A proline on a loop of the target, an M67 family metallopeptidase from Cohnella, lay against the second helix and third strand of a 79-residue minibinder. Nearby, a target helix presented tryptophan, isoleucine and tyrosine to the binder's strands.

Target sequence: MSNVMSVKLAQQMNNDLIAACRSRLPQEACGVIYGKKSESGETLIPDGFSLVRNVSSSANDSFAFDRNDWIAACYEAQKNQRHIVGVFHSHPAGTCAPSVRDEQALVPWESYWIVGFAGPHPNTAVFKHTGDEWIPLPLTCVP

Starting binder: MKELLDKVKKEVKKRIKEKGINIDDVEIEYDKNKLIFINIYGKGLSARDLFKVKFISKEVFEEFLPDLDVSQTVAFMIQ

Predicted complex (target, then binder):
């Protein structure tokens, strides 16, 4: 289980993430979140993201990473001395809550980001997973 | 490097089995762009077991390759 307790997110990065996810509608967008942790490891400090192509056969309600885009994101992180601190995906018609399908497709990461498009305004939520349950991480957007 | 990565693969498989976790195989790919990919083949693993497998993999790399920055150099994949 990760020791992350909260997320400090630049407002512009949140706007960019939502816009990137919107550009893939009606398909689920997905990709990786770059960033670092505070010295205590309790605060996640994201600093960017990369879209990865969704190659799921049911891309409107599931996602699967394109292998080449995933590999490219790993190289980008290494080359720029960044870390991949999480993964994101979107729910084109759903909320930002984790679904049963999200649970079944889980791969271990320190954080899981979901952008939900249900309703008039998209929302971003961030979670960690204990191995048994999803725990929402408080998200503070800063200018 | 090949010989050392073969030892890592064997030890990862051994420790996963010791935890009672059933997987089909472990493969390690060394890419020419200096990333190491460790592929765990196993379906139907619980979230708890997936986290254990990732942790075991990290520990073994750290023990066998202590000068390697695992977070920068090793990518974990489950298939």
């Amino acid at each position: 289980m990760s020791n992350v307790m909260s997320v400090k997110l630049a407002q512009q990065m949140n706007n960019d993430l939502i816009a990137a996810c919107r550009s893939r509608l009606p398909q689920e967008a997905c990709g990786v979140i770059y960033g670092k942790k505070s010295e205590s490891g309790e605060t996640l400090i994201p600093d960017g993201f990369s879209l990865v192509r969704n190659v799921s056969s049911s891309a409107n309600d599931s996602f699967a990473f394109d292998r080449n885009d995933w590999i490219a994101a790993c190289y980008e992180a290494q080359k720029n001395q960044r870390h991949i601190v999480g993964v994101f995906h979107s729910h084109p018609a759903g909320t930002c809550a984790p679904s049963v399908r999200d649970e079944q497709a889980l791969v271990p990461w320190e954080s899981y980001w979901i952008v939900g498009f249900a309703g008039p305004h998209p929302n971003t939520a961030v979670f960690k997973h204990t191995g048994d349950e999803w725990i929402p991480l408080p998200l503070t957007c800063v200018p | 490097m090949k010989e050392l990565l073969d030892k890592v693969k064997k030890e990862v498989k051994k420790r996963i089995k010791e935890k009672g976790i059933n997987i089909d195989d472990v493969e390690i790919e060394y890419d020419k762009n200096k990333l190491i990919f460790i592929n765990i083949y196993g379906k139907g693993l619980s979230a708890r077991d997936l986290f254990k497998v990732k942790f075991i993999s990290k520990e073994v790399f750290e023990e066998f390759l202590p000068d390697l920055d695992v977070s920068q150099t090793v990518a974990f994949m489950i298939q």

All structures and effects described here were computed predictions for the binding interface, not measurements. Each binder mutant was compared with the reference, the best design up to that point.

## Mutant 1: moving lysines around

Lys32 to Tyr, Tyr41 to Lys and Leu50 to Lys came together. Only Leu50, on the second helix, had a steady target contact, with that proline, Pro108. The predicted binding verdict was favorable, and this became the reference.

Lys50 kept that contact and hydrogen-bonded to the target backbone at Gln104 and Leu106. Those bonds may have helped, but no substitution was tested alone.

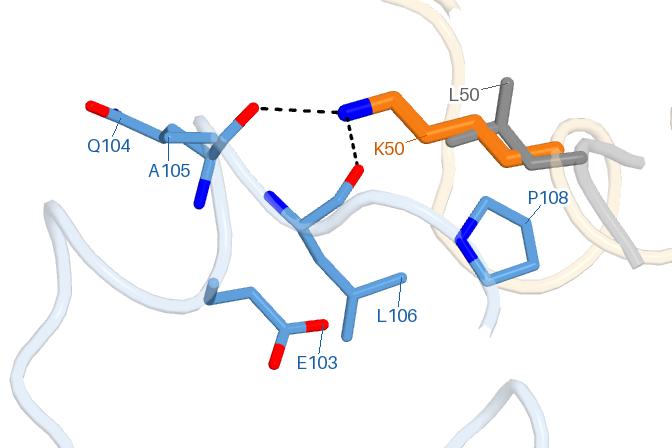
Leu50 to Lys beside target Gln104, Leu106 and Pro108, with the old side chain gray, the new one orange and target residues blue. Only one of the repeated predictions is pictured each time, with dashes for its possible hydrogen bonds; some don't hold up in repeat predictions, and the text doesn't count them.

## Mutant 2: aromatics on the second helix

Asn33 to Val accompanied Arg48 to Tyr and Lys54 to Trp. Asn33 had only grazed the target, while Arg48 formed a salt bridge with its Asp132 and Lys54 hydrogen-bonded to its Pro108 backbone. The model said the trio greatly weakened the interface, and it was dropped.

Both rings still lay against the target, but those side-chain bonds were gone, a plausible cause.

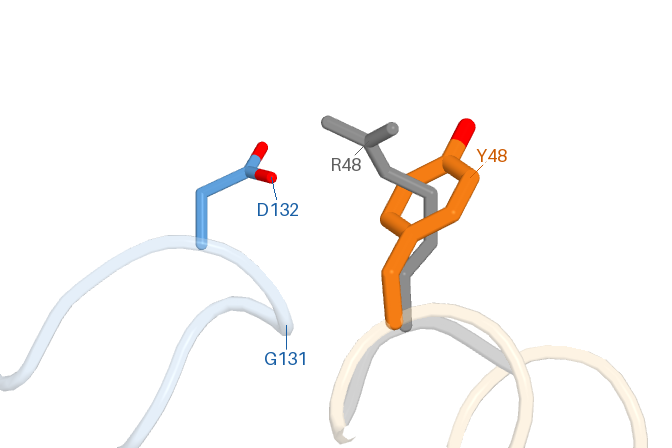
Arg48 to Tyr beside target Gly131 and Asp132.

## Mutant 3: histidine on the first strand

Asp31 to His replaced a residue with no steady target contact in the reference. Once it was made, the predicted interaction was strengthened, and His31 was carried forward.

The ring rested on target Ile71, probably a better match for that nonpolar side chain than a carboxylate.

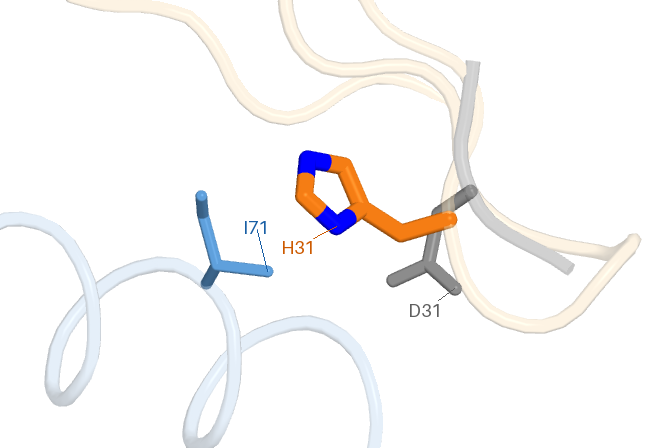
Asp31 to His beside target Ile71.

## Mutant 4: two tyrosines and a leucine

Next came Glu27 to Tyr, Lys50 to Leu and Phe51 to Tyr. Glu27 had paired with target Arg67, Lys50 had bonded to the target's loop backbone, and Phe51 had nestled among its Leu106, Pro108, His129 and Gly131. Predicted binding was severely impaired, so the reference stood.

Glu27's salt bridge and Lys50's hydrogen bonds disappeared. Tyr51 hydrogen-bonded to target Tyr112 and the Trp109 backbone but kept only Pro108 of its old partners, suggesting that the new bonds did not repay the losses.

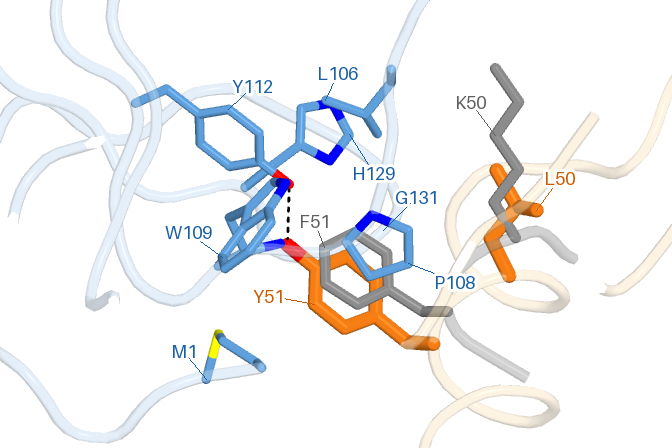
Phe51 to Tyr and Lys50 to Leu among target Leu106, Pro108, Trp109, Tyr112 and His129.

## Mutant 5: a pair of asparagines

Leu35 to Asn and Phe51 to Asn changed both sides of the interface. Leu35, on the second strand, had covered target Ile71, Cys74 and Tyr75, while Phe51 filled the site beside Pro108. The computed verdict was strongly unfavorable, and neither was kept.

Asn35 retained only Tyr75, and Asn51 hardly reached the target. Small polar amides probably could not replace the hydrophobic packing.

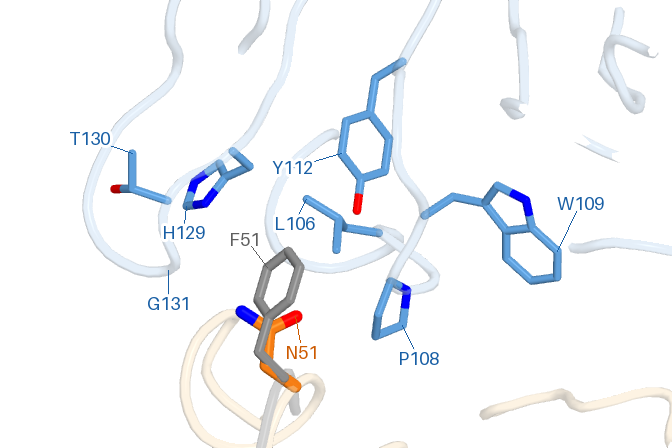
Phe51 to Asn among target Leu106, Pro108, His129 and Gly131.

## Mutant 6: longer side chains for two alanines

Ala47 to Gln was paired with Ala75 to Arg. Ala47, on the second helix, had touched target Gly131, and Ala75, on the third strand, target Trp70 and Cys74. The model said the pair weakened the interface drastically, and it was discarded.

The binder could not be placed with confidence, so the new contacts were unknown. One or both side chains may have lacked room.

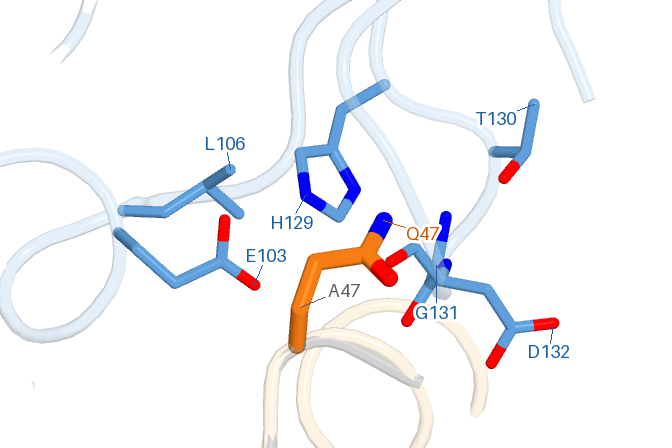
Ala47 to Gln, laid onto the earlier design's pose, near target Glu103, Leu106, His129 and Gly131.

## Mutant 7: replacing two lysines

Lys17 to Glu changed a first-helix residue with no steady target contact, and Lys50 to Ala removed the amine bonded to target Gln104 and Leu106. With both made, the predicted interaction was about the same, and the reference stayed.

Ala50 still touched target Pro108, and binder Ala47 picked up target Leu106. The lysine's hydrogen bonds thus seemed dispensable.

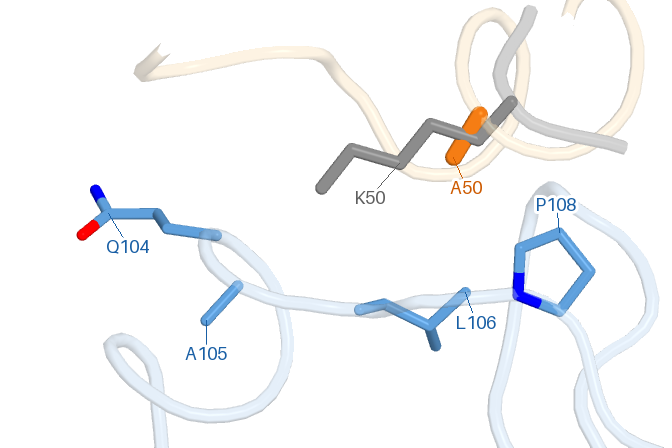
Lys50 to Ala beside target Gln104, Ala105, Leu106 and Pro108.

## Mutant 8: across strands and helix

This mutant combined Glu29 to Asp, Phe37 to Arg, Lys54 to Ile and Phe76 to Tyr. On the target, Glu29 had paired with Arg67, Phe37 had covered Arg67, Trp70 and Ile71, Lys54 had held Pro108, and Phe76's backbone had bonded to Trp70. Modelled binding was badly impaired, and all four were dropped.

No reliable placement emerged to explain why. An arginine facing target Arg67 was one suspect, since like charges repel.

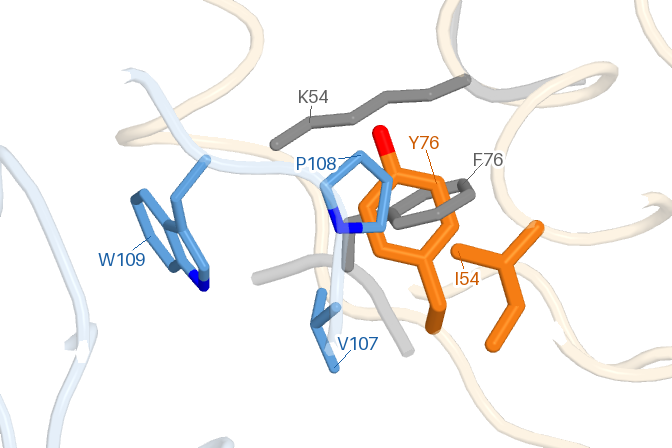
Phe76 to Tyr and Lys54 to Ile near target Val107, Pro108 and Trp109.

## Mutant 9: threonine on the first strand

Glu29 to Thr alone replaced a salt-bridge partner of target Arg67. The predicted verdict was neutral, and the reference kept its glutamate.

Thr29 made no lasting target contact. Binder Glu27 also paired with Arg67, perhaps making the lost bridge redundant.

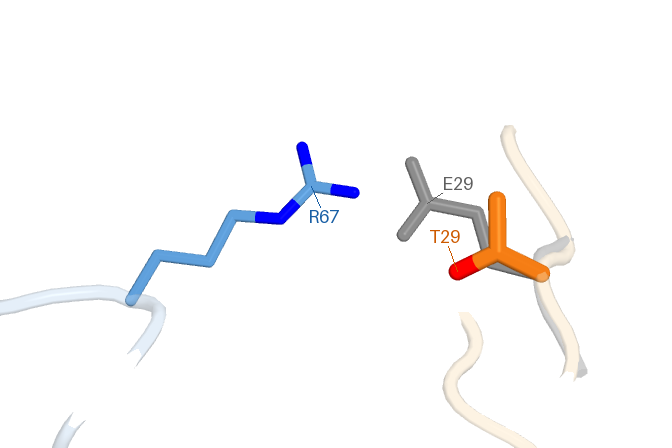
Glu29 to Thr beside target Arg67.

## Mutant 10: loop changes and a phenylalanine

Gly42 to Ala, Lys43 to Glu and Thr73 to Asp, all in loops, joined Lys54 to Phe. The first two had no steady target contacts, Thr73 had brushed target Gln78, and Lys54 had bonded to target Pro108. The model said the set strengthened the interface, making it the reference.

Phe54 lay against Pro108, and Asp73 hydrogen-bonded to Gln78. Aromatic rings often pack well on proline, but either contact could have contributed.

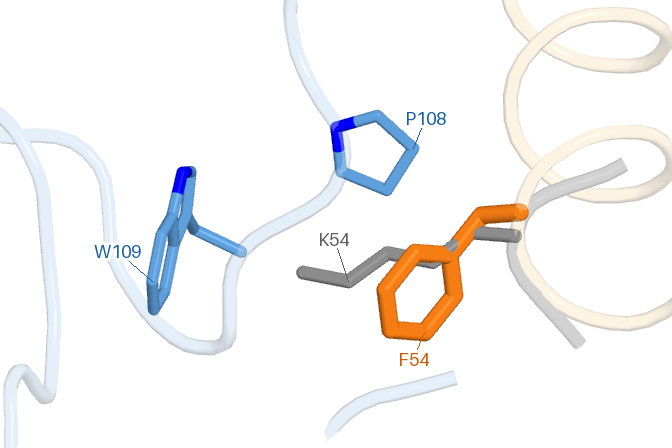
Lys54 to Phe beside target Pro108 and Trp109.

## Mutant 11: near the C-terminus

Phe76 to Leu came with Gln79 to Glu. Phe76's backbone had bonded to target Trp70, and Gln79 had lightly touched target Ala64 and Phe65. Once both were made, the predicted interaction was undermined, and the reference stood.

Leu76 kept the backbone bond, whereas Glu79 had no steady partner.

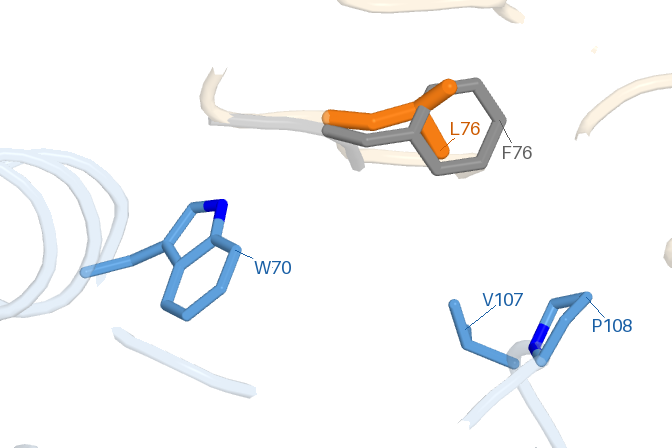
Phe76 to Leu near target Trp70, Val107 and Pro108.

## Mutant 12: leucine by itself

Phe76 to Leu was then tried alone, at the same position bonded to target Trp70. Predicted binding was preserved, and the reference was unchanged.

The bond survived, as might be expected of a main-chain contact. This pointed to Glu79 as the previous mutant's liability, perhaps because it added negative charge near nonpolar target residues.

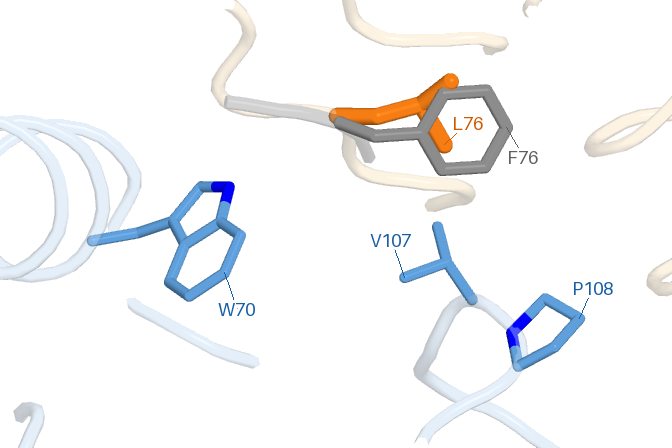
Phe76 to Leu with target Trp70, Val107 and Pro108.

## Mutant 13: leucines on two strands

Tyr30 to Leu, at a position without steady target contact, joined Phe76 to Leu beside target Trp70. The computed verdict was neutral, and neither was adopted.

Leu30 likewise found no partner, and Leu76 kept its backbone bond, consistent with so little change.

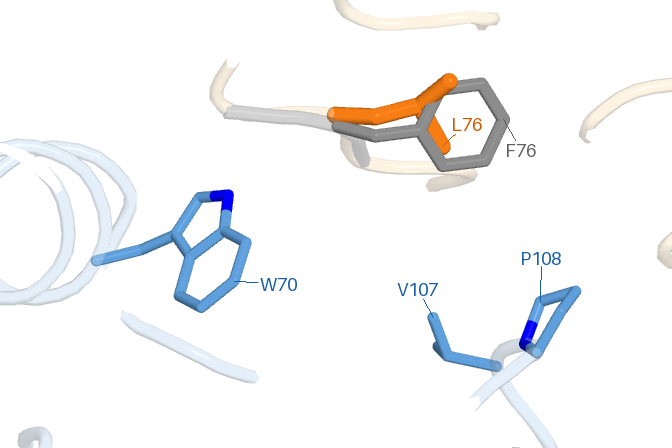
Phe76 to Leu beside target Trp70, Val107 and Pro108.

## Mutant 14: aspartate on the third strand

Ala75 to Asp replaced a methyl group resting on target Cys74. The model said this sharply weakened the interface, so alanine stayed.

Asp75 pressed against target Trp70 and Cys74, while binder Lys34 lost its hold on target Gln78. Burying a charge against this nonpolar patch was probably costly, which could also apply to the earlier Arg75.

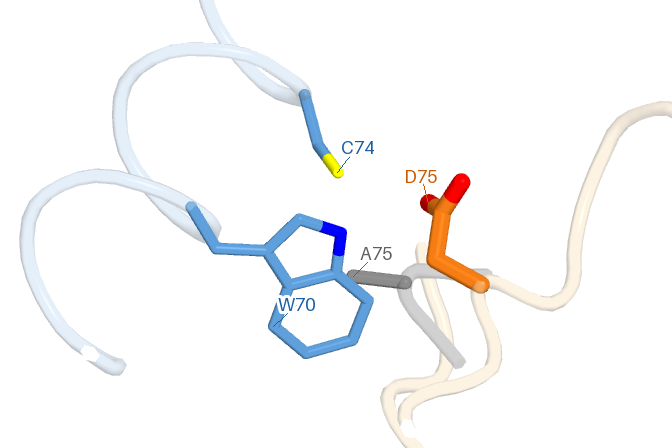
Ala75 to Asp beside target Trp70 and Cys74.

## Mutant 15: two substitutions revisited

Lys50 to Ala was combined with Phe76 to Leu. Lys50 had contacted target Gln104, Leu106 and Pro108, and Phe76 target Trp70. With both made, the predicted interaction was strengthened, giving a new reference.

Ala50 settled on target Ala105 and Leu106, and Leu76 reached target Val107. Binder Leu45 and Ala47 formed backbone-to-backbone hydrogen bonds with target Ala105 and Glu103, respectively. Smaller side chains may have let the chains draw closer. Each substitution had appeared in a neutral mutant, so the benefit seemed to depend on context.

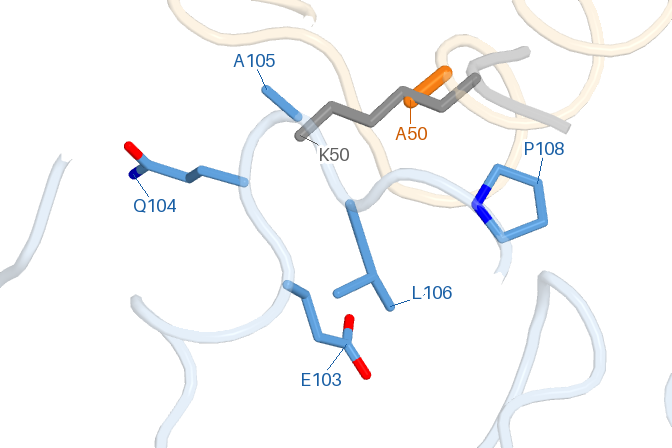
Lys50 to Ala beside target Glu103, Gln104, Ala105, Leu106 and Pro108.

## Mutant 16: four scattered positions

Lys34 to Val, Leu45 to Arg, Phe54 to His and Gln79 to Pro came together. On the target, Lys34's backbone had bonded to Gln78 and Leu45's to Ala105, Phe54 had covered Val107 and Pro108, and Gln79 had contacted Ala64 and Phe65. Predicted binding was impaired, and the reference held.

Val34 added packing and Arg45 bonded to the target's loop backbone, but His54 lost Val107 and Pro79 had no steady contact. Binder Ala47 and Arg48 also lost backbone bonds. Together, the losses probably outweighed the gains.

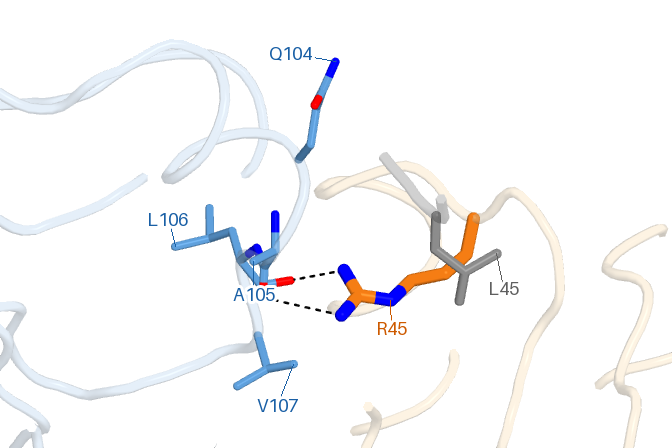
Leu45 to Arg beside target Gln104, Ala105, Leu106 and Val107.

## What the target wanted

The best design was mutant 15, with a confidently modelled interface and far better predicted binding than the start. It carried His31, Tyr32, Lys41, Ala42, Glu43, Ala50, Phe54, Asp73 and Leu76.

Final binder: MKELLDKVKKEVKKRIKEKGINIDDVEIEYHYNKLIFINIKAEGLSARDAFKVFFISKEVFEEFLPDLDVSQDVALMIQ

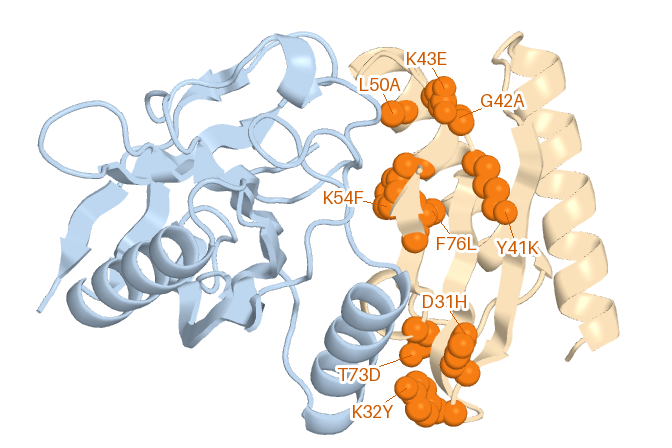
The final complex, with the target pale blue, the binder pale orange and side chains that differ from the start as orange spheres.

Along the target helix from Trp70 to Tyr75, the predictions favored close packing by uncharged binder residues: a ring at 31, hydrophobic side chains at 35 and 37, and alanine at 75. Around the target's Pro108 loop, they favored phenylalanine at binder position 51 and, in combination with other changes, Phe54, Ala50 and Leu76, with room for the two backbones to hydrogen-bond. The favored designs also kept salt bridges to target Arg67 and Asp132, though the one from binder Glu29 was dispensable.

The predictions argued most directly against aspartate at 75 and glutamate at 79. With less certainty, because the substitutions came in groups, they also disfavored polar replacements at 35, 37 and 51, long side chains at 47 and 75, and giving up Glu27 or Arg48.